The target was a head-tail adaptor protein from Actinomadura, possibly a single domain of it, with this sequence: MGNPVGAVMGLLAATLGPDSLTVIQPGPTDAHGDPAGPDARALVAGCQVQPAGSTENNDSGDTVTTRMRVYAPAYAPVTATSRIEWNTLPWDVEGEPQVWPGPTGAPHHMEFVIVRTTG

The starting binder was a 123-residue nanobody (VHH): QVQLQESGGGLVQAGGSLRLSCTASGRDFIAGAMGWFRQAPGKEREFVATVNFSGSYIDYADSVKGRFTISRDNAKNTVYLQMNSLKPEDTAVYYCAAVVFYIDSGSGPEEYWGQGTQVTVSS

Co-folded model of the target and the binder:
């Protein structure tokens, strides 16, 4: 049995807020490029999700792109190719997640943007 | 159930090199951040190095910067510590640690530690 995330790894274990995300890593592919296993879905708690803006594409007339900024523990297994489920909706990671130092004495945290396009 | 197993420790002359490995094994998990810590007799365990899941963030204790290099191979669930220019002060038990996420589980992550591997650097 593992232990709760403890003080020794605490350099990366910031708790940023009450939100939980499901982080989804693409499953492996075989030599033909076909799926060779399921996606890996892991719960990451202790996140904070905030609005980061929305845009409408007037050329299309009905496309809306919604962005949320995510603050997560720096130990989280998020990459630029990960997908996120949050608020029961699917989101894509936009860009490369960045790790930043916390306030004085606080652990490091990860920051990234997730996007969802509707229309 | 995840287990971490270190290897690569031993006795080495000052100025020498060692490479530590640590493999996480088990079922249905992701090793997120991984790292190395060490504890000399009579001292508190101290941070040595850490690497995040993607490899995009790496940090070292000041005492080892420029001499030690951490890396990981996610296909093997393995983290490495290349230790060069070793000094007697590096003598310690070296521990691997990982934040483990359970796949398709409602449980939060847990911290796992290896049993440790002895590194002894002689003058």

Residues are numbered sequentially along each chain, not by an antibody scheme. Every structure and every effect on binding described here came from computational prediction, and none was measured.

The site combined the target's N-terminal segment and helix, including Val8, Met9 and Leu11, with its loop from Tyr75 to Thr79 and neighbouring strands. The binder's Ala33, in CDR1, made a backbone hydrogen bond with target Tyr75, while Phe53 in CDR2 and Phe101 in CDR3 lay against the same loop. Framework residues Phe37 and Phe47 met the helix, as did the end of CDR3. Each variant was made from the best design so far, called the incumbent, and compared with it.

With Ser107Gly engineered into the binder, the target was predicted to find it a far looser partner. Ser107, in CDR3, had made no lasting contact, and glycine only grazed target Leu43. However, the backbone hydrogen bond between binder Asp104 and target Arg41 disappeared. Glycine allows a backbone more freedom, so the serine may have helped hold the loop in shape.

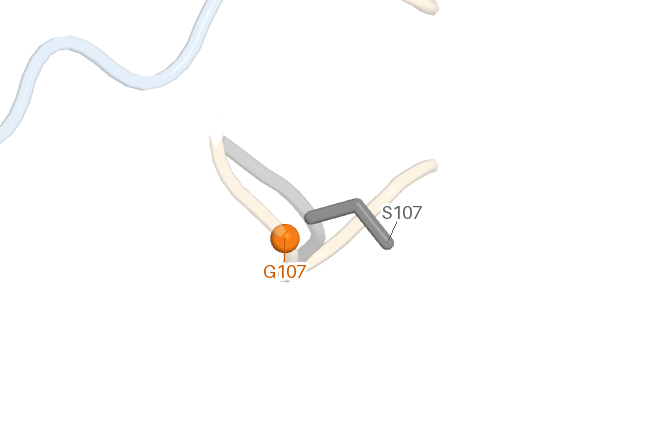
Ser107Gly is shown with the old side chain in gray and the new residue in orange; target residues, otherwise blue, are too distant to be drawn. These views use one predicted model apiece and draw its polar contacts as dashes; the text goes by what most predictions agree on, which may be fewer bonds.

Predicted binding after Ile103Tyr and Glu110Ser, both in CDR3, deteriorated sharply. Ile103 had rested on target Ala40, and Glu110 had hydrogen-bonded to the backbone of target Gly2. The variant could not be placed reliably on the target, so neither the added ring nor the shortened side chain could be singled out.

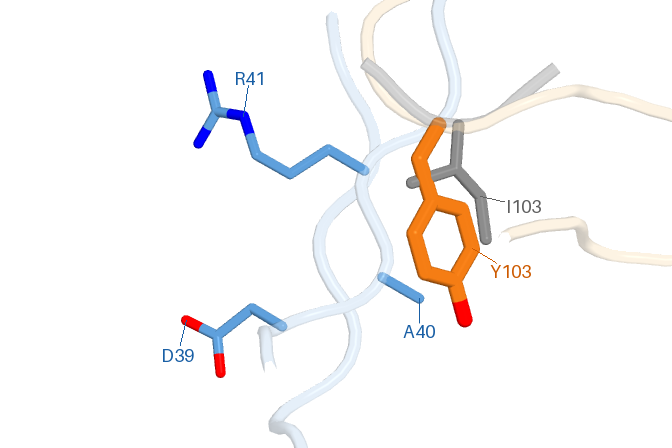
Ile103Tyr is shown beside target Asp39, Ala40 and Arg41.

Scoring of Ser54Arg placed it far below the incumbent in predicted binding. The small CDR2 serine had sat against target Thr79, and no dependable arrangement emerged with arginine. A long, charged side chain may be hard to accommodate there.

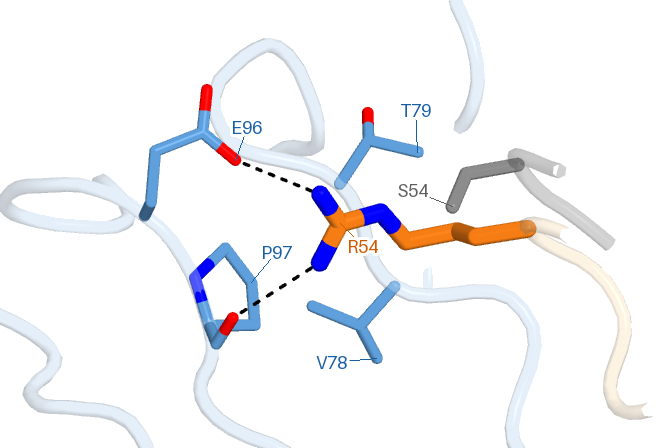
Ser54Arg is shown with target Val78, Thr79, Glu96 and Pro97.

Asn52Leu, also in CDR2, was expected to leave the binder an essentially unchanged partner. Leucine packed against target Ala74 and Val99, which asparagine had only brushed, but the binder shifted. Its Phe37 moved from target Val8 to Gly10, its own Val99 exchanged target Met9 for Leu11 and Leu12, and its Phe47 lost target Leu11. Gains and losses seemingly cancelled, and the substitution was not kept.

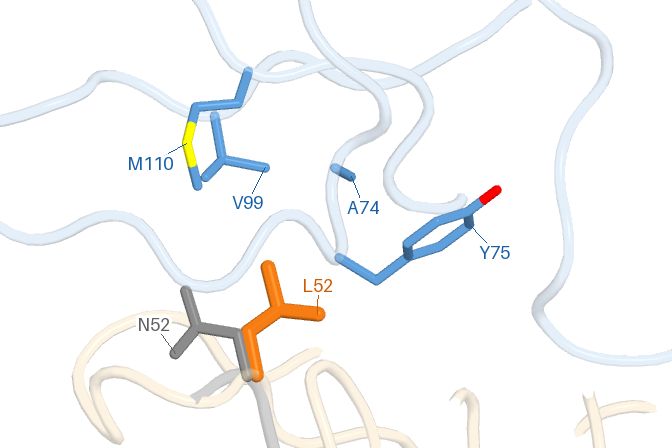
Asn52Leu is shown among target Ala74, Tyr75, Val99 and Met110.

After Val99Ala and Glu110Ser in CDR3, modelled binding deteriorated. Alanine retained valine's contacts with target Met9 and Tyr75. Serine lost glutamate's hydrogen bond to target Gly2 and only skimmed Met9, while binder Glu111 came away from target Gly6. A looser hold on the target's N-terminus was plausible, although either substitution could have contributed.

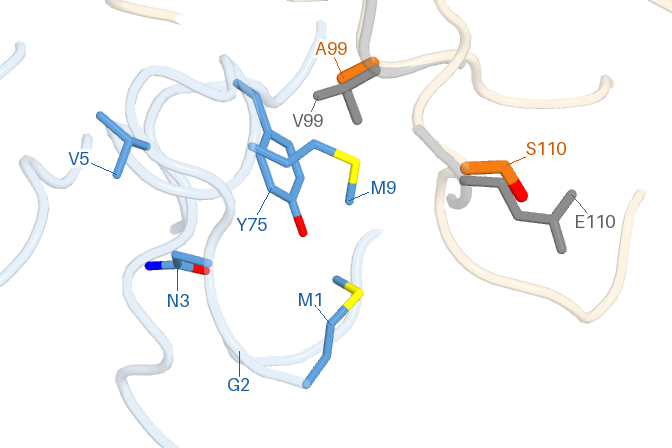
Val99Ala and Glu110Ser are shown with target residues including Gly2, Asn3, Met9 and Tyr75.

The pairing of Ile30Gln in CDR1 with Glu111Phe in CDR3 was computed to fall far below the incumbent. Ile30 had lain against target Ala40 and Pro77, and Glu111 had hydrogen-bonded to the target backbone at Asn3, Gly6 and Met9. No trustworthy complex was obtained. One substitution made a hydrophobic contact polar and the other removed a hydrogen-bonding side chain, so both were suspects.

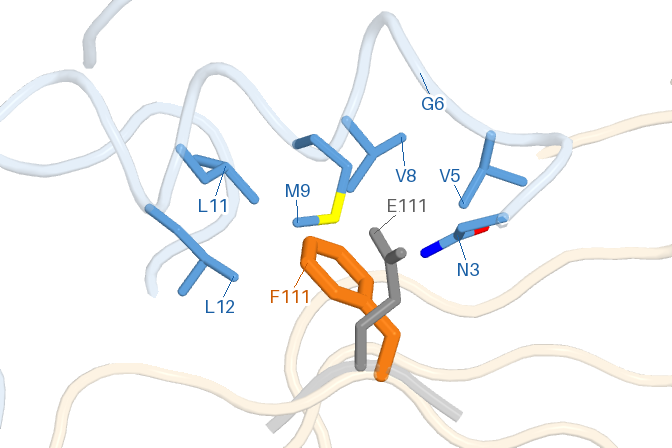
Glu111Phe is shown with target residues including Asn3, Gly6, Val8 and Met9.

Carrying Val99Ile, the binder was predicted to be a looser partner. Isoleucine kept target Met9 and Tyr75 and also reached Val8, but binder Phe101 lost its contact with target Ala76. The extra carbon may have nudged CDR3 out of register, showing how a local gain can carry a cost nearby.

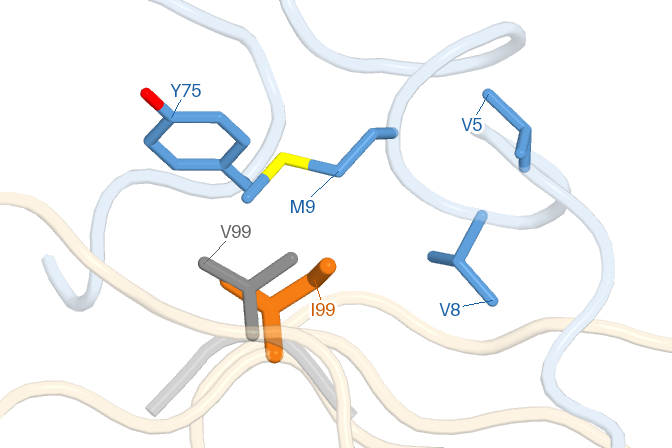
Val99Ile is shown with target Val5, Val8, Met9 and Tyr75.

Computed binding after Ser56Leu in CDR2 and Asp104Gly in CDR3 deteriorated severely. Ser56 had been at the fringe of target Glu96 and Pro97, while Asp104 had paired its backbone with target Arg41. Glycine can make that bond in principle, but might have slackened the loop. With no reliable placement of the variant, its effect could not be separated from the leucine's.

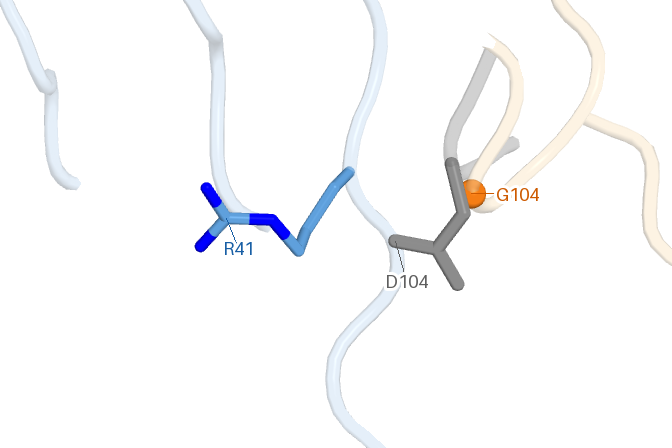
Asp104Gly is shown next to target Arg41.

Scoring of Thr50Leu with Ile58Thr, both in CDR2, placed the pair above the incumbent in predicted binding. Thr50 had scarcely reached target Leu12, whereas leucine packed against both Leu11 and Leu12. The binder's framework also engaged: Arg45 met target Pro4, and Trp113 touched target Asn3 and hydrogen-bonded to the Pro4 backbone. Position 58 had no persistent contact in either form. Better hydrophobic coverage of the helix was an attractive explanation, though this variant did not isolate it. Both substitutions were carried forward in the new incumbent.

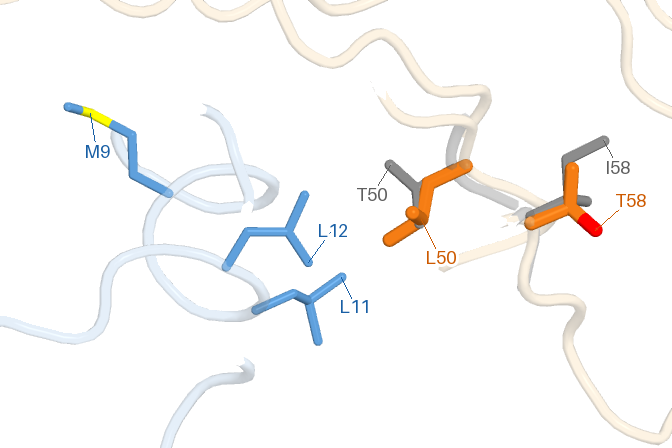
Thr50Leu and Ile58Thr are shown with target Met9, Leu11 and Leu12.

With Phe53Lys built into this incumbent, the target was expected to find it a much looser partner. The CDR2 ring had spanned target Gln25, Pro77 and Thr79, and the lysine variant found no convincing position. A flexible, charged chain probably could not replace that broad nonpolar face.

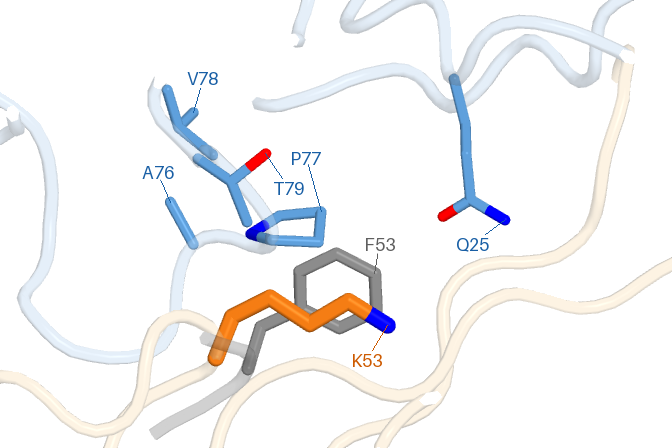
Phe53Lys is shown with target Gln25 and Ala76 through Thr79.

Following the reversion Leu50Thr together with Val99Ala, predicted binding deteriorated greatly. Threonine gave up target Leu11 and kept only a glancing contact with Leu12. Alanine lost target Val8, which the valine reached in this incumbent, and binder Trp113 lost its hydrogen bond to target Pro4. Both substitutions withdrew nonpolar surface from the same helix, which may explain the size of the drop.

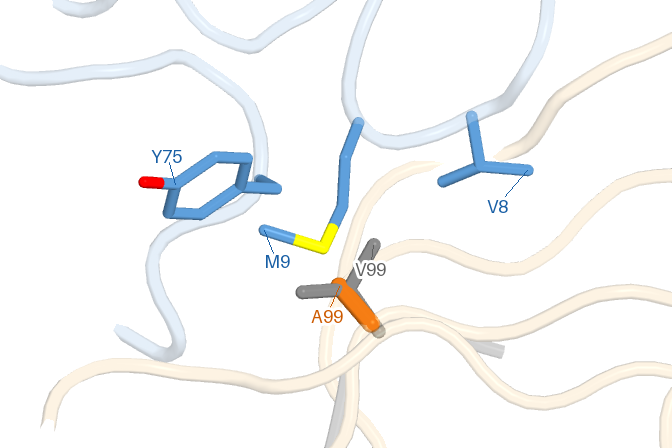
Val99Ala is shown with target Val8, Met9 and Tyr75.

Tyr57His in CDR2, combined with Glu111Asp, was computed to rank far below the incumbent. Histidine stayed on target Val99 but lost tyrosine's packing and hydrogen bond with target His108. In the incumbent, Glu111 hydrogen-bonded to the target backbone at Ala7, Val8 and Met9; the shorter aspartate bonded to Gly6 instead and lay against Met9 and Leu12. Binder Pro109 also lost target Met9. Exposed backbone amides at the start of a helix suit a carboxylate, and glutamate's reach may have mattered, but the two substitutions were not tested apart.

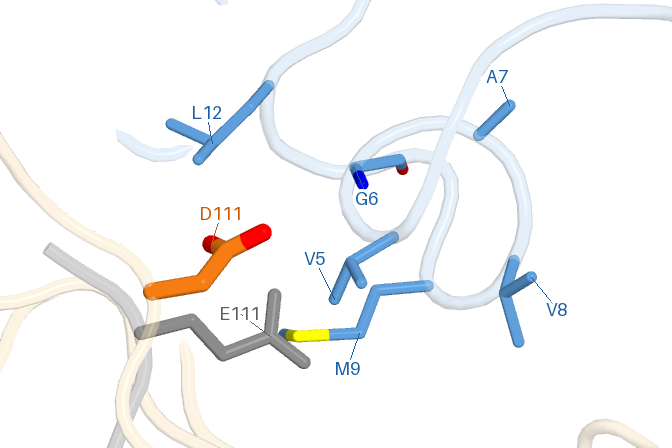
Glu111Asp is shown with target Val5 through Met9 and Leu12.

Introducing Leu50Gln was predicted to make the binder a looser partner. Packing against target Leu11 and Leu12 gave way to faint contacts with Val8, Met9, Gly10 and Pro107. Binder Arg45, Tyr57 and Val99 also lost target Pro4, His108 and Met9, respectively. Glutamine is close to leucine in size but polar, suggesting that hydrophobic character mattered here.

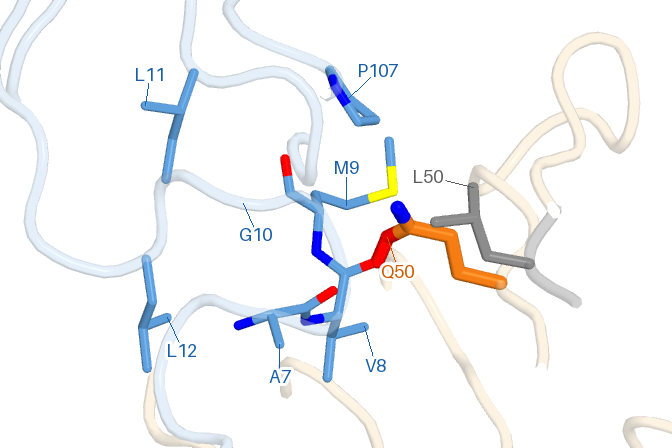
Leu50Gln is shown with target Ala7 through Leu12 and Pro107.

Modelled binding after Phe101Trp in CDR3 deteriorated. Tryptophan held on to target Tyr75, Ala76 and Pro77 but lost the strand residues Ala42 and Val44. Hydrogen bonds from binder Glu111 to target Ala7 and Met9, and from binder Trp113 to target Pro4, also vanished. The double ring may have fitted poorly between loop and strand, disturbing the rest of CDR3.

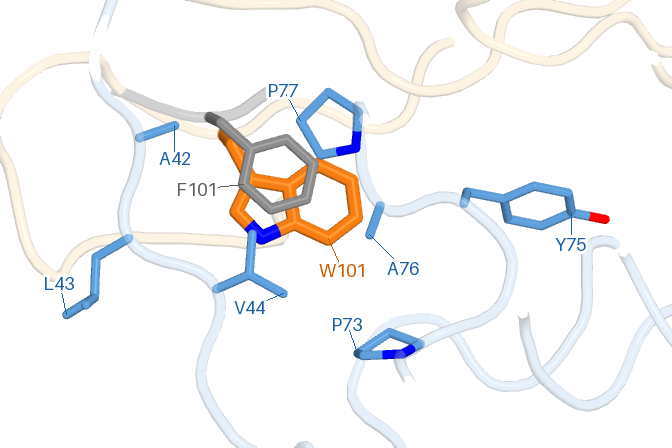
Phe101Trp is shown with target residues including Ala42, Val44, Tyr75 and Pro77.

Scoring of Val99Ala alone placed it below the incumbent in predicted binding. Alanine again kept target Met9 and Tyr75 but lost Val8. Binder Phe37 and Phe101 picked up contacts, yet Arg45 left target Pro4, and Glu111 lost its packing with target Gly6 and its hydrogen bond to Ala7. Since isoleucine had also fared worse, valine appeared to be the best-fitting size tried. The drop was smaller than when Leu50Thr accompanied it, supporting a separate contribution from Leu50.

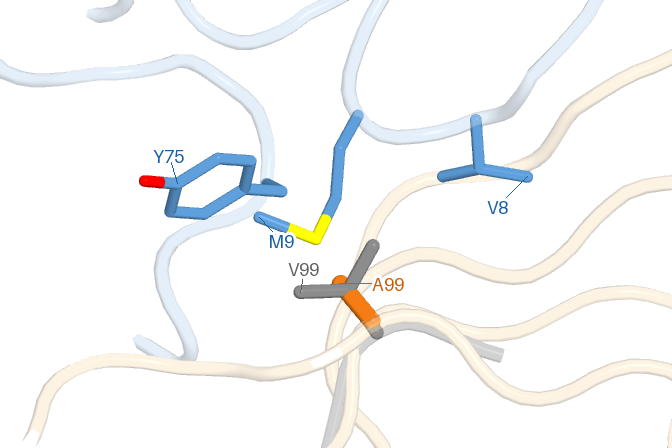
Val99Ala is shown beside target Val8, Met9 and Tyr75.

With Gly32Ala in CDR1 and Leu50Ile in CDR2, the target was expected to find the binder a comparable partner. Alanine, like glycine, only brushed the target loop around Tyr75. Isoleucine kept target Leu12 but not Leu11. Meanwhile binder Arg45 gained packing and a hydrogen bond with target Asn3, and Phe101 traded target Ala76 for Leu43. Another large aliphatic residue thus seemed tolerable at position 50, at least in this pairing, but the incumbent stayed.

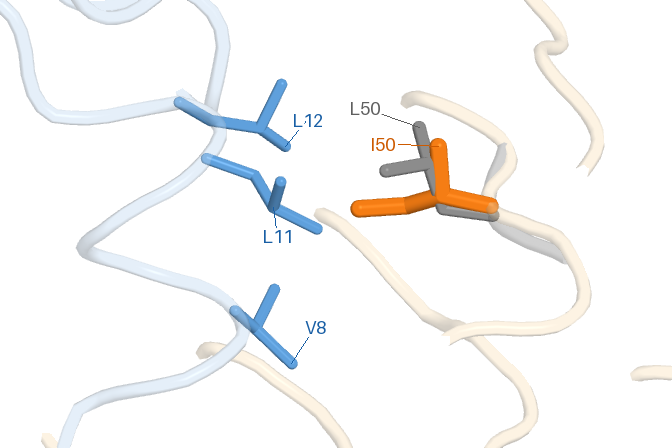
Leu50Ile is shown with target Val8, Leu11 and Leu12.

Predicted binding after Phe101Tyr improved. Tyrosine preserved the contacts with target Val44, Tyr75, Ala76 and Pro77, and exchanged Ala42 for Leu43. Unlike tryptophan, it still bridged strand and loop. No hydrogen bond appeared for its hydroxyl, so the contacts did not fully explain the gain. The substitution was kept.

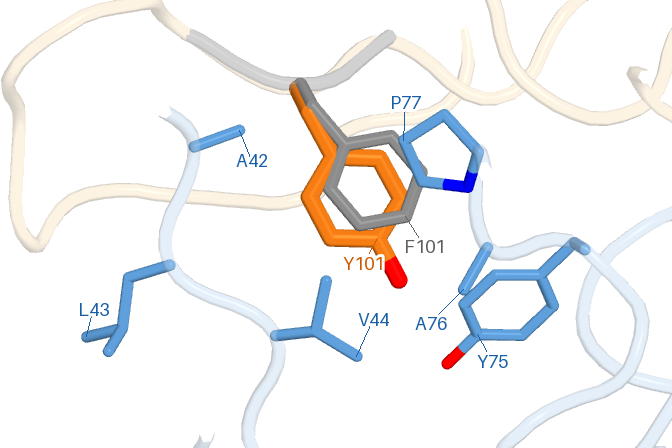
Phe101Tyr is shown with target Ala42 through Val44 and Tyr75 through Pro77.

The best design overall carried Thr50Leu, Ile58Thr and Phe101Tyr. It ranked far above the starting nanobody in predicted binding, and its interface was modelled with moderate confidence.

Its sequence was: QVQLQESGGGLVQAGGSLRLSCTASGRDFIAGAMGWFRQAPGKEREFVALVNFSGSYTDYADSVKGRFTISRDNAKNTVYLQMNSLKPEDTAVYYCAAVVYYIDSGSGPEEYWGQGTQVTVSS

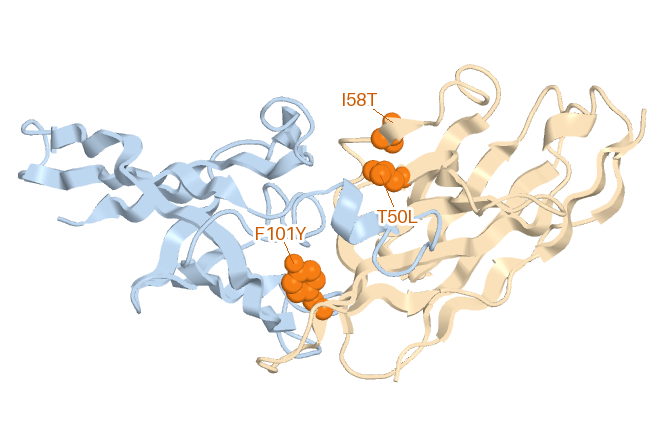
The final complex is shown with the target in pale blue, the binder in pale orange and the side chains that differ from the start as orange spheres.

Taken together, the predictions favoured a binder that covered both the target's N-terminal helix and its Tyr75 loop. At the helix, they favoured a large aliphatic residue such as leucine at binder position 50, against target Leu11 and Leu12, and valine at binder position 99, against target Val8, Met9 and Tyr75. The binder's Phe37, Arg45, Phe47 and Trp113 added framework contacts, and its Glu111 hydrogen-bonded to the helix backbone. At the loop, they favoured single aromatic rings, phenylalanine at binder position 53 and tyrosine at 101, with a small serine at 54. Binder Tyr57 against target His108 and Asp104 against target Arg41 looked worth preserving, although they, like Glu111, were only altered in pairs. The predictions disfavoured polar residues at binder position 50, long positive side chains at 53 and 54, a smaller or larger residue at 99, tryptophan at 101 and glycine at 107.